A binder for this site must cover a greasy, methionine-rich helical surface while accommodating the charged and polar side chains around it. The target is a protein from a Flavobacteriaceae bacterium, annotated as a viral A-type inclusion protein, and the binder is a 71-residue minibinder. All structures and binding outcomes here are predictions, with no measured affinities behind them.

Target sequence: MKKRALLLFLTLSVISCNFQVNTNKESEDSDEVTMSTVLDIHDEVMPKMSDIAKLSGALKPLITEDSLAQKKFDDLVRAHEEMMNWMQDFGTKFNSDEIMNGAALSKEKQDLLIQEKIAIDQVKETMLSAISNAENFLKEKD

Starting binder: RRRRRRRRRFFDREFEDAFLRVLEQLYPEFAERFKRLRRQPGSDAERYEAQRGFFKEYLEELEEAEEEEEE

Predicted complex (target, then binder):
């Protein structure tokens, strides 16, 4: 095994039409998922890739001698790849006018955004968790 | 509202900079390819499609490298 394990390709949860309504929030003030809803989450999380770069760089000298450092490094790489995979997949489902210029969506694409919000929320959790774990590891190492 | 619209752009400058930082740390050869891509002229639509093509190639090459090194 000469490279870091890239296990995320098996964990891509492509939930077709069997999405789970696993929240009790059907009566919130705004329960509509729009393109802005999804892109706001992406835009919130996307700058965290700079943290991934910083932390992976700090971990890299440690990974050959410390298996915990290796794991934190691998988790950061996996989180980065999950975000990139999400962006690539999202671009296959919505065109550039819909994403960048506010073009109107068909009803089917409005429904698809519900799934995309679940997916980007998962990416957000993965990225923030990998970052936090790496930060805590590095503080404890010192 | 104008700031929100700029911040909602999928492949904006802020994203490109963050992505490049990851590439510089993890995959320097892709970092150089991405820098060249960013310098290419084109319409917004052409640049969007070029970046999508780059990401697809990047992810495919990472997956291929991982598969070739599986035990």
């Amino acid at each position: 095994m000469k490279k870091r394990a890239l296990l995320l390709f098996l964990t891509l949860s492509v939930i077709s039409c069997n999405f789970q309504v696993n929240t009790n929030k059907e009566s919130e003030d705004s329960d509509e998922v729009t393109m802005s809803t999804v892109l706001d989450i992406h835009d919130e999380v996307m700058p965290k890739m700079s943290d991934i770069a910083k932390l992976s760089g700090a971990l890299k000298p440690l990974i050959t001698e410390d298996s915990l450092a290796q794991k934190k490094f691998d988790d950061l790489v996996r989180a980065h790849e999950e975000m990139m995979n999400w962006m690539q997949d999202f671009g296959t489902k919505f065109n550039s006018d819909e994403i960048m210029n506010g073009a109107a969506l068909s009803k089917e694409k409005q429904d698809l955004l519900i799934q995309e919000k679940i997916a980007i929320d998962q990416v957000k959790e993965t990225m923030l968790s990998a970052i936090s774990n790496a930060e805590n590891f590095l503080k404890e190492k010192d | 509202r104008r700031r929100r619209r700029r911040r909602r752009r999928f492949f904006d400058r802020e994203f490109e900079d963050a992505f490049l930082r990851v590439l510089e740390q993890l995959y320097p050869e892709f970092a150089e390819r991405f820098k060249r891509l960013r310098r290419q002229p084109g319409s917004d639509a052409e640049r969007y499609e070029a970046q999508r093509g780059f990401f697809k190639e990047y992810l495919e090459e990472l997956e291929e490298a991982e598969e070739e090194e599986e035990e």

Each variant is compared with the baseline, the best design up to that point. Substitutions are always in the binder, and the residues they contact belong to the target.

The first variant changes Asp12 to Asn and Arg21 to Glu. Asp12, in a loop, grazes target Met46, while Arg21 in helix 1 hydrogen-bonds to Ser50. The pair is predicted to be helpful and enters the baseline. Glu21 keeps the hydrogen bond and also packs against Ser50, and Asn12 brushes Asp43 and Met46. Removing a negative charge near Asp43 may contribute.

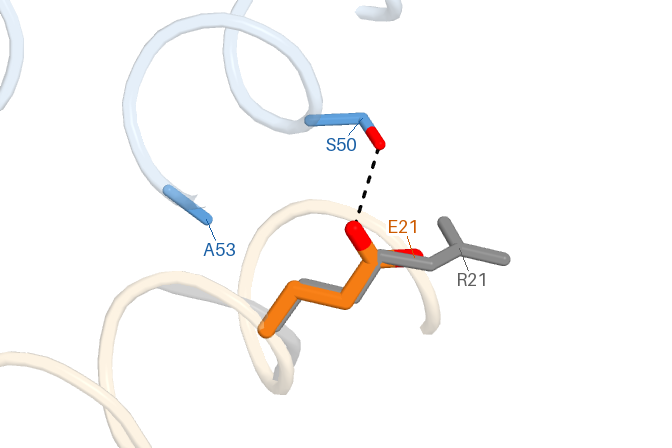
Arg21 to Glu near target Ser50 and Ala53, with the old side chain gray, the new one orange and target residues blue. The close-ups each come from a single predicted structure, whose polar contacts are dashed; the text follows the consensus of the predictions, so the two can differ.

Next come Phe10 to Leu and Leu59 to Lys. The loop residue Phe10 lies against target Leu39, His42, Trp86, Met87, Phe90 and Ile99, and Leu59 in helix 3 covers Met84, Asn85 and Gln88. This variant is predicted to bind far worse. Leu10 loses Leu39, and Lys59 only skims Asn85, so reduced nonpolar packing at either position could be responsible.

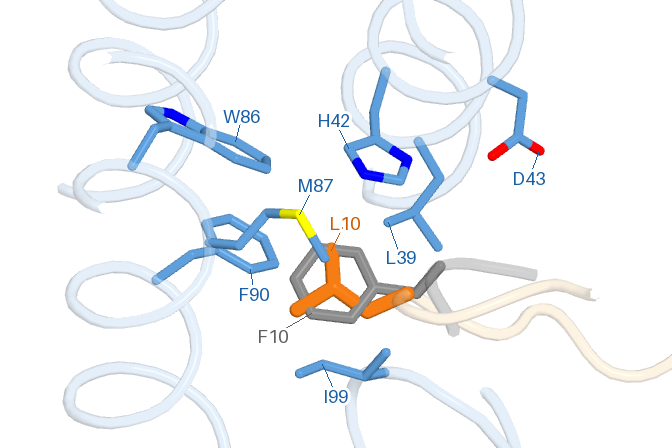
Phe10 to Leu among target Leu39, His42, Trp86, Met87, Phe90 and Ile99.

Another variant combines Arg6 to Trp, Arg9 to His, Gln25 to Phe and Leu59 to Phe. Arg6 has no steady partner, Arg9 holds target Leu39 and forms salt bridges with Asp40 and Asp43, Gln25 meets Ala53 and Lys60, and Leu59 sits as before. The set is predicted to be very harmful. No reliable binding pose emerges, leaving no contacts to explain why.

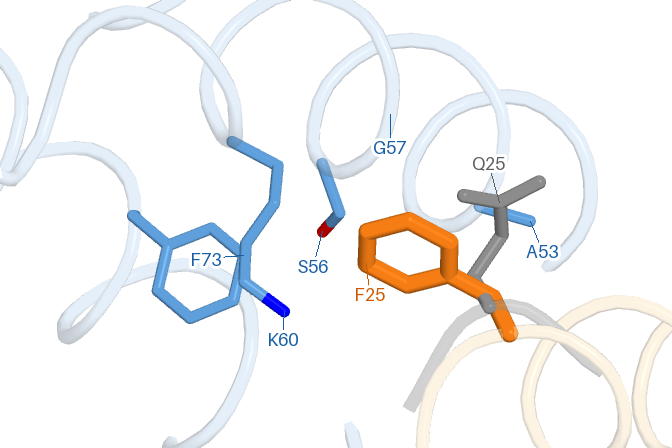
Gln25 to Phe near target Ala53, Ser56, Gly57, Lys60 and Phe73.

Arg4 to Ser alters a loop residue with no lasting contact, and Phe55 to Val alters a helix 3 residue resting on target Met84. Predicted binding is better, and both are kept. Val55 still reaches Met84, and binder Lys56 gains Gln88, although Leu26 loses Val77. The smaller side chain may let helix 3 settle more comfortably.

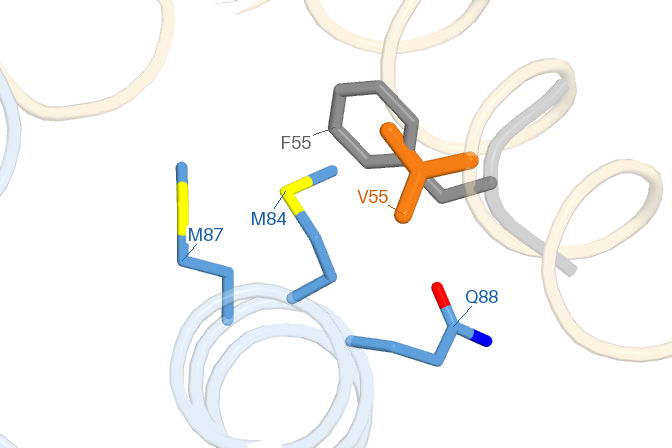
Phe55 to Val beside target Met84, Met87 and Gln88.

Tyr48 to Phe and Glu66 to Met both fall in helix 3. Tyr48 packs against target Ser96, Ile99 and Met100, while Glu66 lies near the like-charged Glu81. The substitutions are predicted to be harmless, and the baseline stands. Phe48 adds Gly91 and Met66 scarcely meets Glu81, so removing the repulsion brings no evident gain in this pairing.

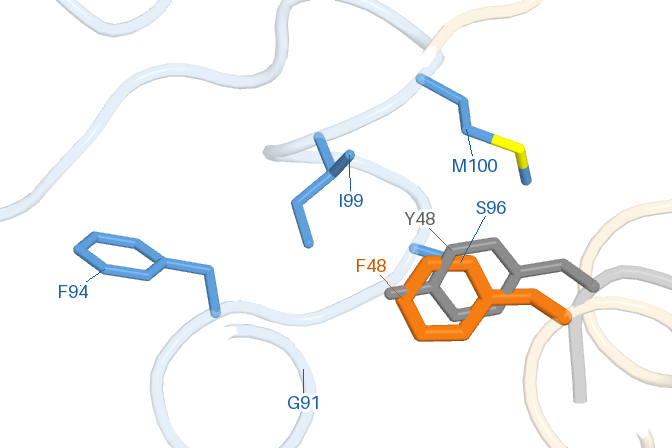
Tyr48 to Phe near target Gly91, Ser96, Ile99 and Met100.

Arg7 to Ala is paired with Leu26 to Tyr. Arg7 only brushes target Asp43, and Leu26 in helix 1 leans on Phe73. The result is predicted to bind worse. Ala7 has no steady contact, whereas Tyr26 hydrogen-bonds to Ser56 and packs against Ser56, Phe73 and Val77. These added contacts do not explain the decline, though binder Gln25 does lose Gly57.

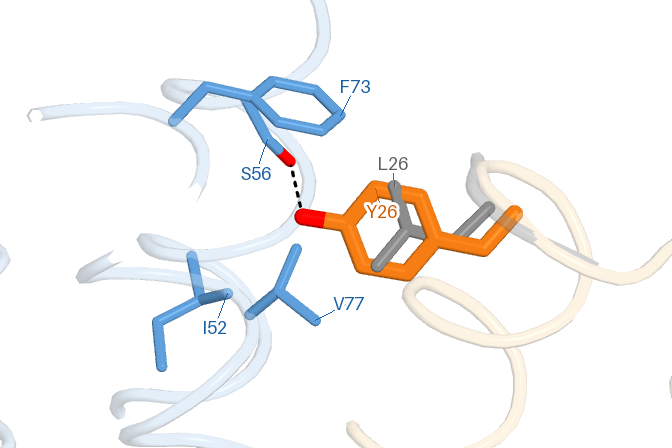
Leu26 to Tyr beside target Ile52, Ser56, Phe73 and Val77.

Helix 3 then receives Tyr48 to Val, Arg52 to Lys, Glu63 to Lys and Glu66 to Arg. Tyr48 covers target Ser96, Ile99 and Met100, Arg52 touches Gly91, Glu63 has no regular partner, and Glu66 faces Glu81. Together they are predicted to be helpful, and all join the baseline.

The pose shifts. Arg66 forms a salt bridge with Glu81 and packs against Thr11, Lys52 hydrogen-bonds to the Gly91 backbone, Val48 keeps only Met100, and Lys63 stays free. Binder Phe10 trades Leu39, His42 and Trp86 for Gly91. Turning repulsion into attraction is a plausible benefit, but no substitution is tested alone.

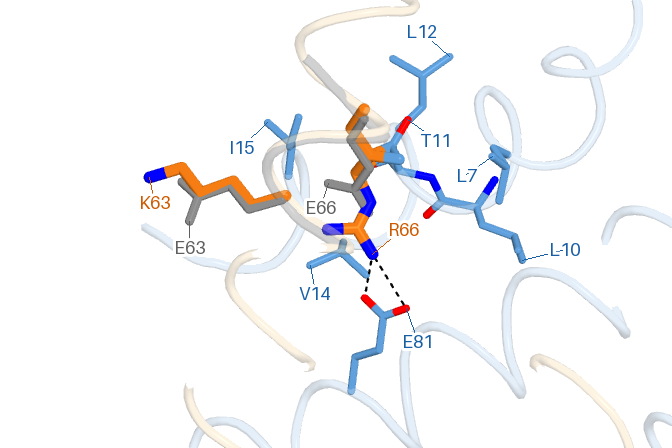
Glu66 to Arg and Glu63 to Lys near target Thr11 and Glu81, with the earlier binder superimposed on the new pose.

Phe10 to Glu and Gln25 to Glu introduce acids. Phe10 now rests on target Met87, Phe90, Gly91 and Ile99, while Gln25 touches Ala53 and has a backbone hydrogen bond to Lys60. The pair is predicted to be harmful. Glu25 gains a salt bridge with Lys60, but Glu10 retains only Ile99, and binder Glu14 loses Met46 and Pro47. A carboxylate probably suits the nonpolar patch poorly.

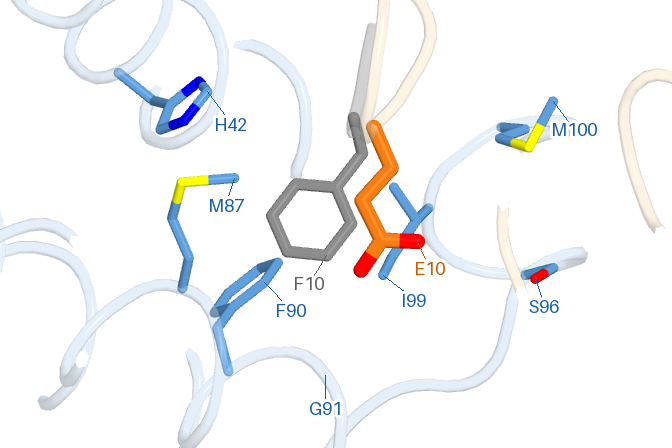
Phe10 to Glu near target Met87, Phe90, Gly91 and Ile99.

Phe11 to Tyr modifies a loop residue lying on target Met87, and Glu69 to Asp shortens one without a stable contact. Predicted binding is about the same, so neither is retained. Tyr11 keeps Met87 and Asp69 stays unengaged, as might be expected of conservative changes.

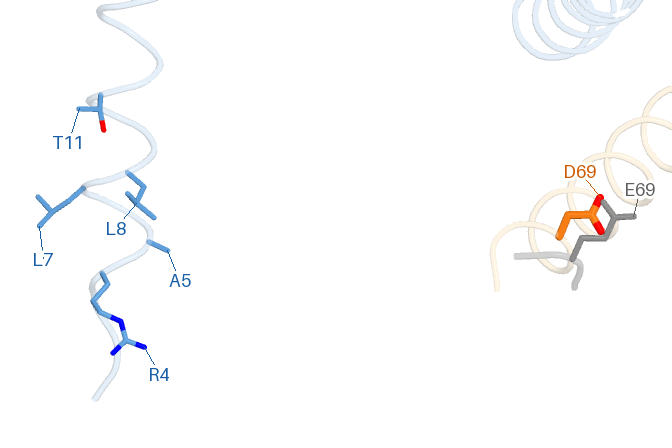
Glu69 to Asp, shown with target Arg4, Leu7, Leu8 and Thr11.

Arg9 to Lys comes with Leu62 to Val. Arg9 binds the target Leu39 backbone and pairs with Asp40 and Asp43, while Leu62 packs against Glu81. The variant is predicted to be neutral and is set aside. Lys9 moves to Asp43 and Met46, and Val62 hardly reaches Glu81. Binder Arg8 takes over Leu39 and the Asp40 salt bridge and hydrogen-bonds to Ser36, which may compensate.

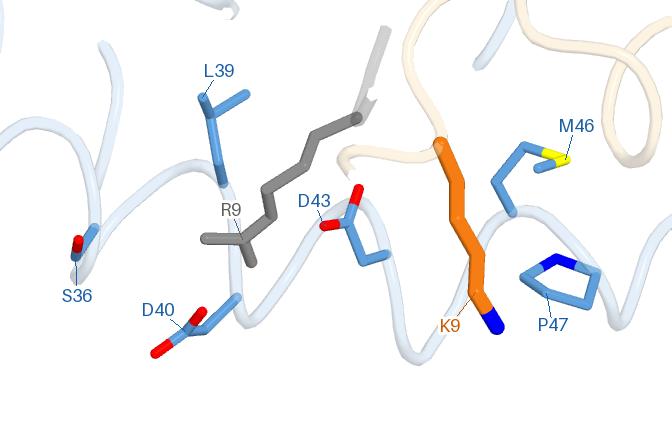
Arg9 to Lys near target Leu39, Asp40, Asp43 and Met46.

In helix 1, Glu21 to Tyr replaces the partner of target Ser50, and Gln25 to Asn shortens the residue at Ala53 and Lys60. These are predicted to be harmless, leaving the baseline in place. Tyr21 exchanges the hydrogen bond for packing against Ser50, Ala53 and Lys54. Asn25 preserves its contacts, perhaps because the Lys60 bond uses the backbone.

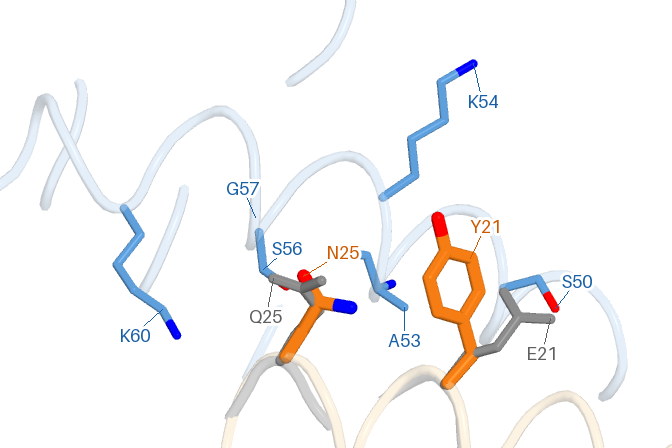
Gln25 to Asn and Glu21 to Tyr near target Ser50, Ala53, Lys54 and Lys60.

Phe10 to Ala, Phe11 to Lys, Ala18 to Leu and Leu26 to Ile are made together. The phenylalanines share target Met87, Ala18 touches Met49, and Leu26 spans Phe73 and Val77. This design is predicted to bind much worse. In a shifted pose, Ala10 disengages, Lys11 pairs with Asp43, and binder Arg9 loses its salt bridges. Leu18 spreads from Met46 to Ser50, while Ile26 keeps only Val77. Losing the loop's aromatic rings is a likely contributor.

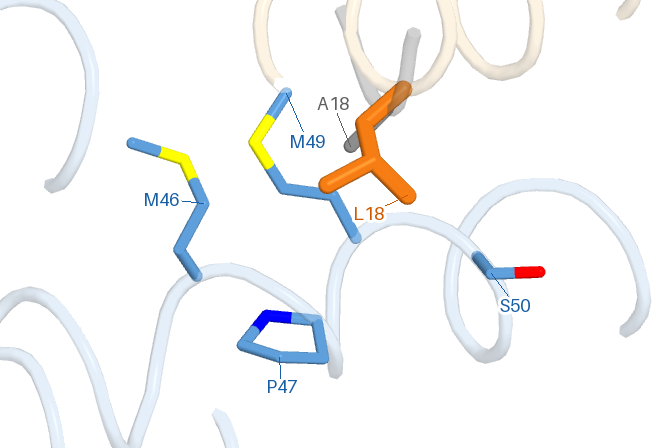
Ala18 to Leu against target Met46, Pro47, Met49 and Ser50.

Phe11 to Tyr, at target Met87, returns alongside Arg66 to Lys, at Thr11 and Glu81. Predicted binding hardly changes, and the baseline stays. Tyr11 holds Met87, and Lys66 keeps the salt bridge without touching Thr11, suggesting that either cation serves.

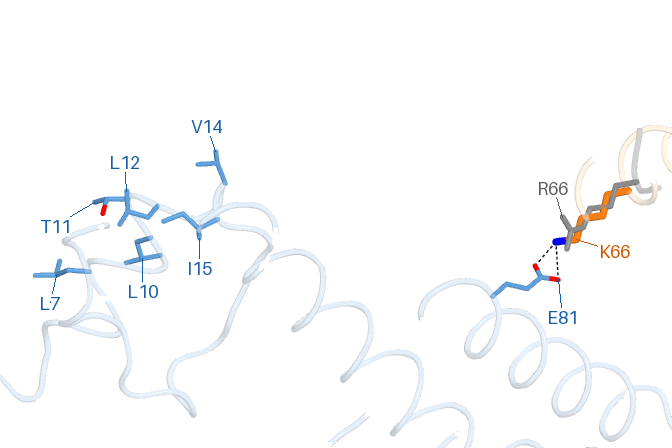
Arg66 to Lys near target Thr11 and Glu81.

Val22 to Met lengthens a helix 1 residue set against target Met49, Ala53 and His80, and Lys56 to Gln alters a contact with Gln88. The combination is predicted to be harmful. The pose moves, Met22 swaps Met49 for Ile52, binder Phe15 also loses Met49, and Gln56 only grazes Gln88. Other variants shed the Lys56 contact without penalty, so crowding by methionine seems the likelier cause.

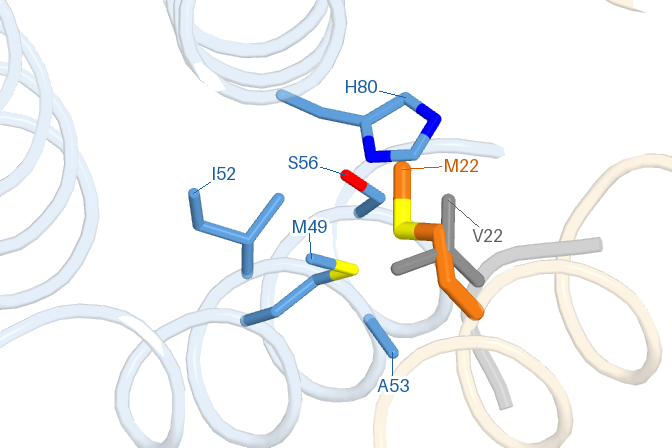
Val22 to Met among target Met49, Ile52, Ala53 and His80.

Val55 to Glu is joined by Arg66 to Ser. Val55 packs against target Met84 and Gln88, and Arg66 pairs with Glu81. The variant is predicted to bind far worse. Glu55 keeps only Met84, Ser66 has no steady partner, and binder Phe11 loses Met87. Placing a charge against methionine and removing the salt bridge could both be costly.

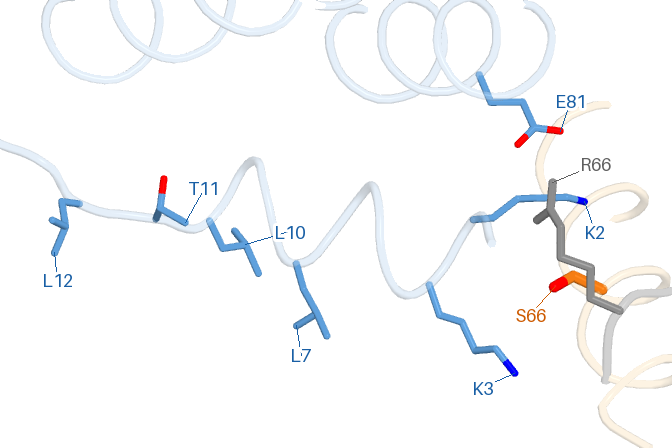
Arg66 to Ser, shown with target Thr11 and Glu81.

Phe19 to Ile changes a helix 1 residue touching target His80 and Met84, while Lys52 to His changes the hydrogen-bond donor to Gly91. The pair is predicted to be strongly harmful. The binder shifts, Ile19 trades His80 for Met46, and His52 touches Gly91 without bonding to it. Losing either the ring's fit or lysine's reach may unsettle the pose.

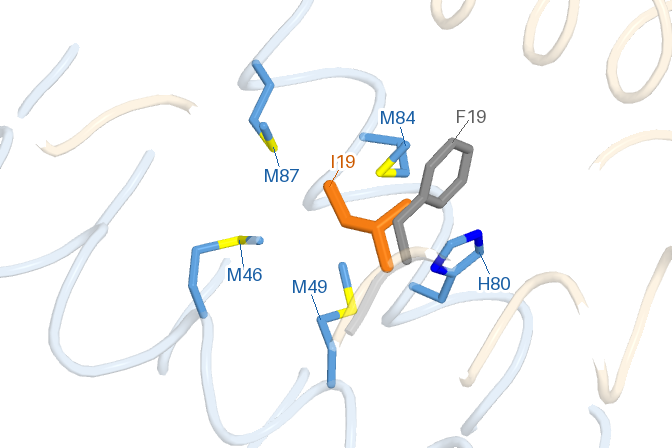
Phe19 to Ile near target Met46, His80 and Met84.

The best design carries Arg4 to Ser, Asp12 to Asn, Arg21 to Glu, Tyr48 to Val, Arg52 to Lys, Phe55 to Val, Glu63 to Lys and Glu66 to Arg. It is predicted to bind far better than the start, with a confidently modelled interface.

Final binder: RRRSRRRRRFFNREFEDAFLEVLEQLYPEFAERFKRLRRQPGSDAERVEAQKGFVKEYLEELKEAREEEEE

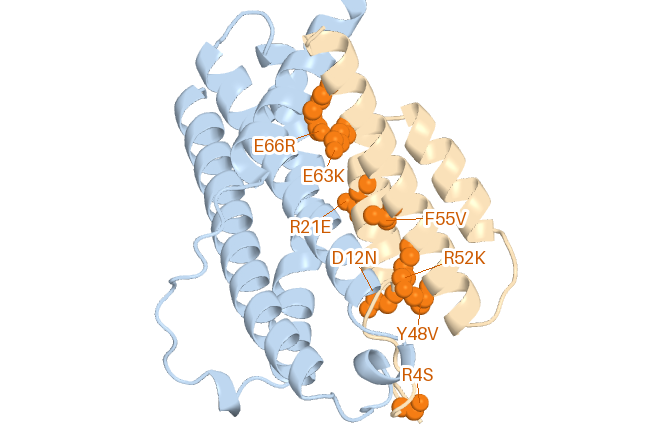
The final complex, with the target pale blue, the binder pale orange and side chains that differ from the start as orange spheres.

The predictions favor a nonpolar center, with binder Phe10 and an aromatic residue at 11 over target Met87, and Phe15, never varied, among the methionines. They also favor Phe19 and a compact Val22 at target His80, Leu26 at Phe73 and Val77, and Val55 and Leu59 along Met84.

At the edges, the preferred binder has Lys52 reaching the target Gly91 backbone, Arg or Lys at 66 opposite Glu81, and a loop arginine near Asp40. Binder positions 21 and 25 tolerate some variation. Because substitutions come in groups, individual preferences remain inferences. The changes to avoid appear to be charges at binder positions 10, 55 or 59, smaller side chains in place of Phe10 or Phe19, and extra bulk at 22 or 26.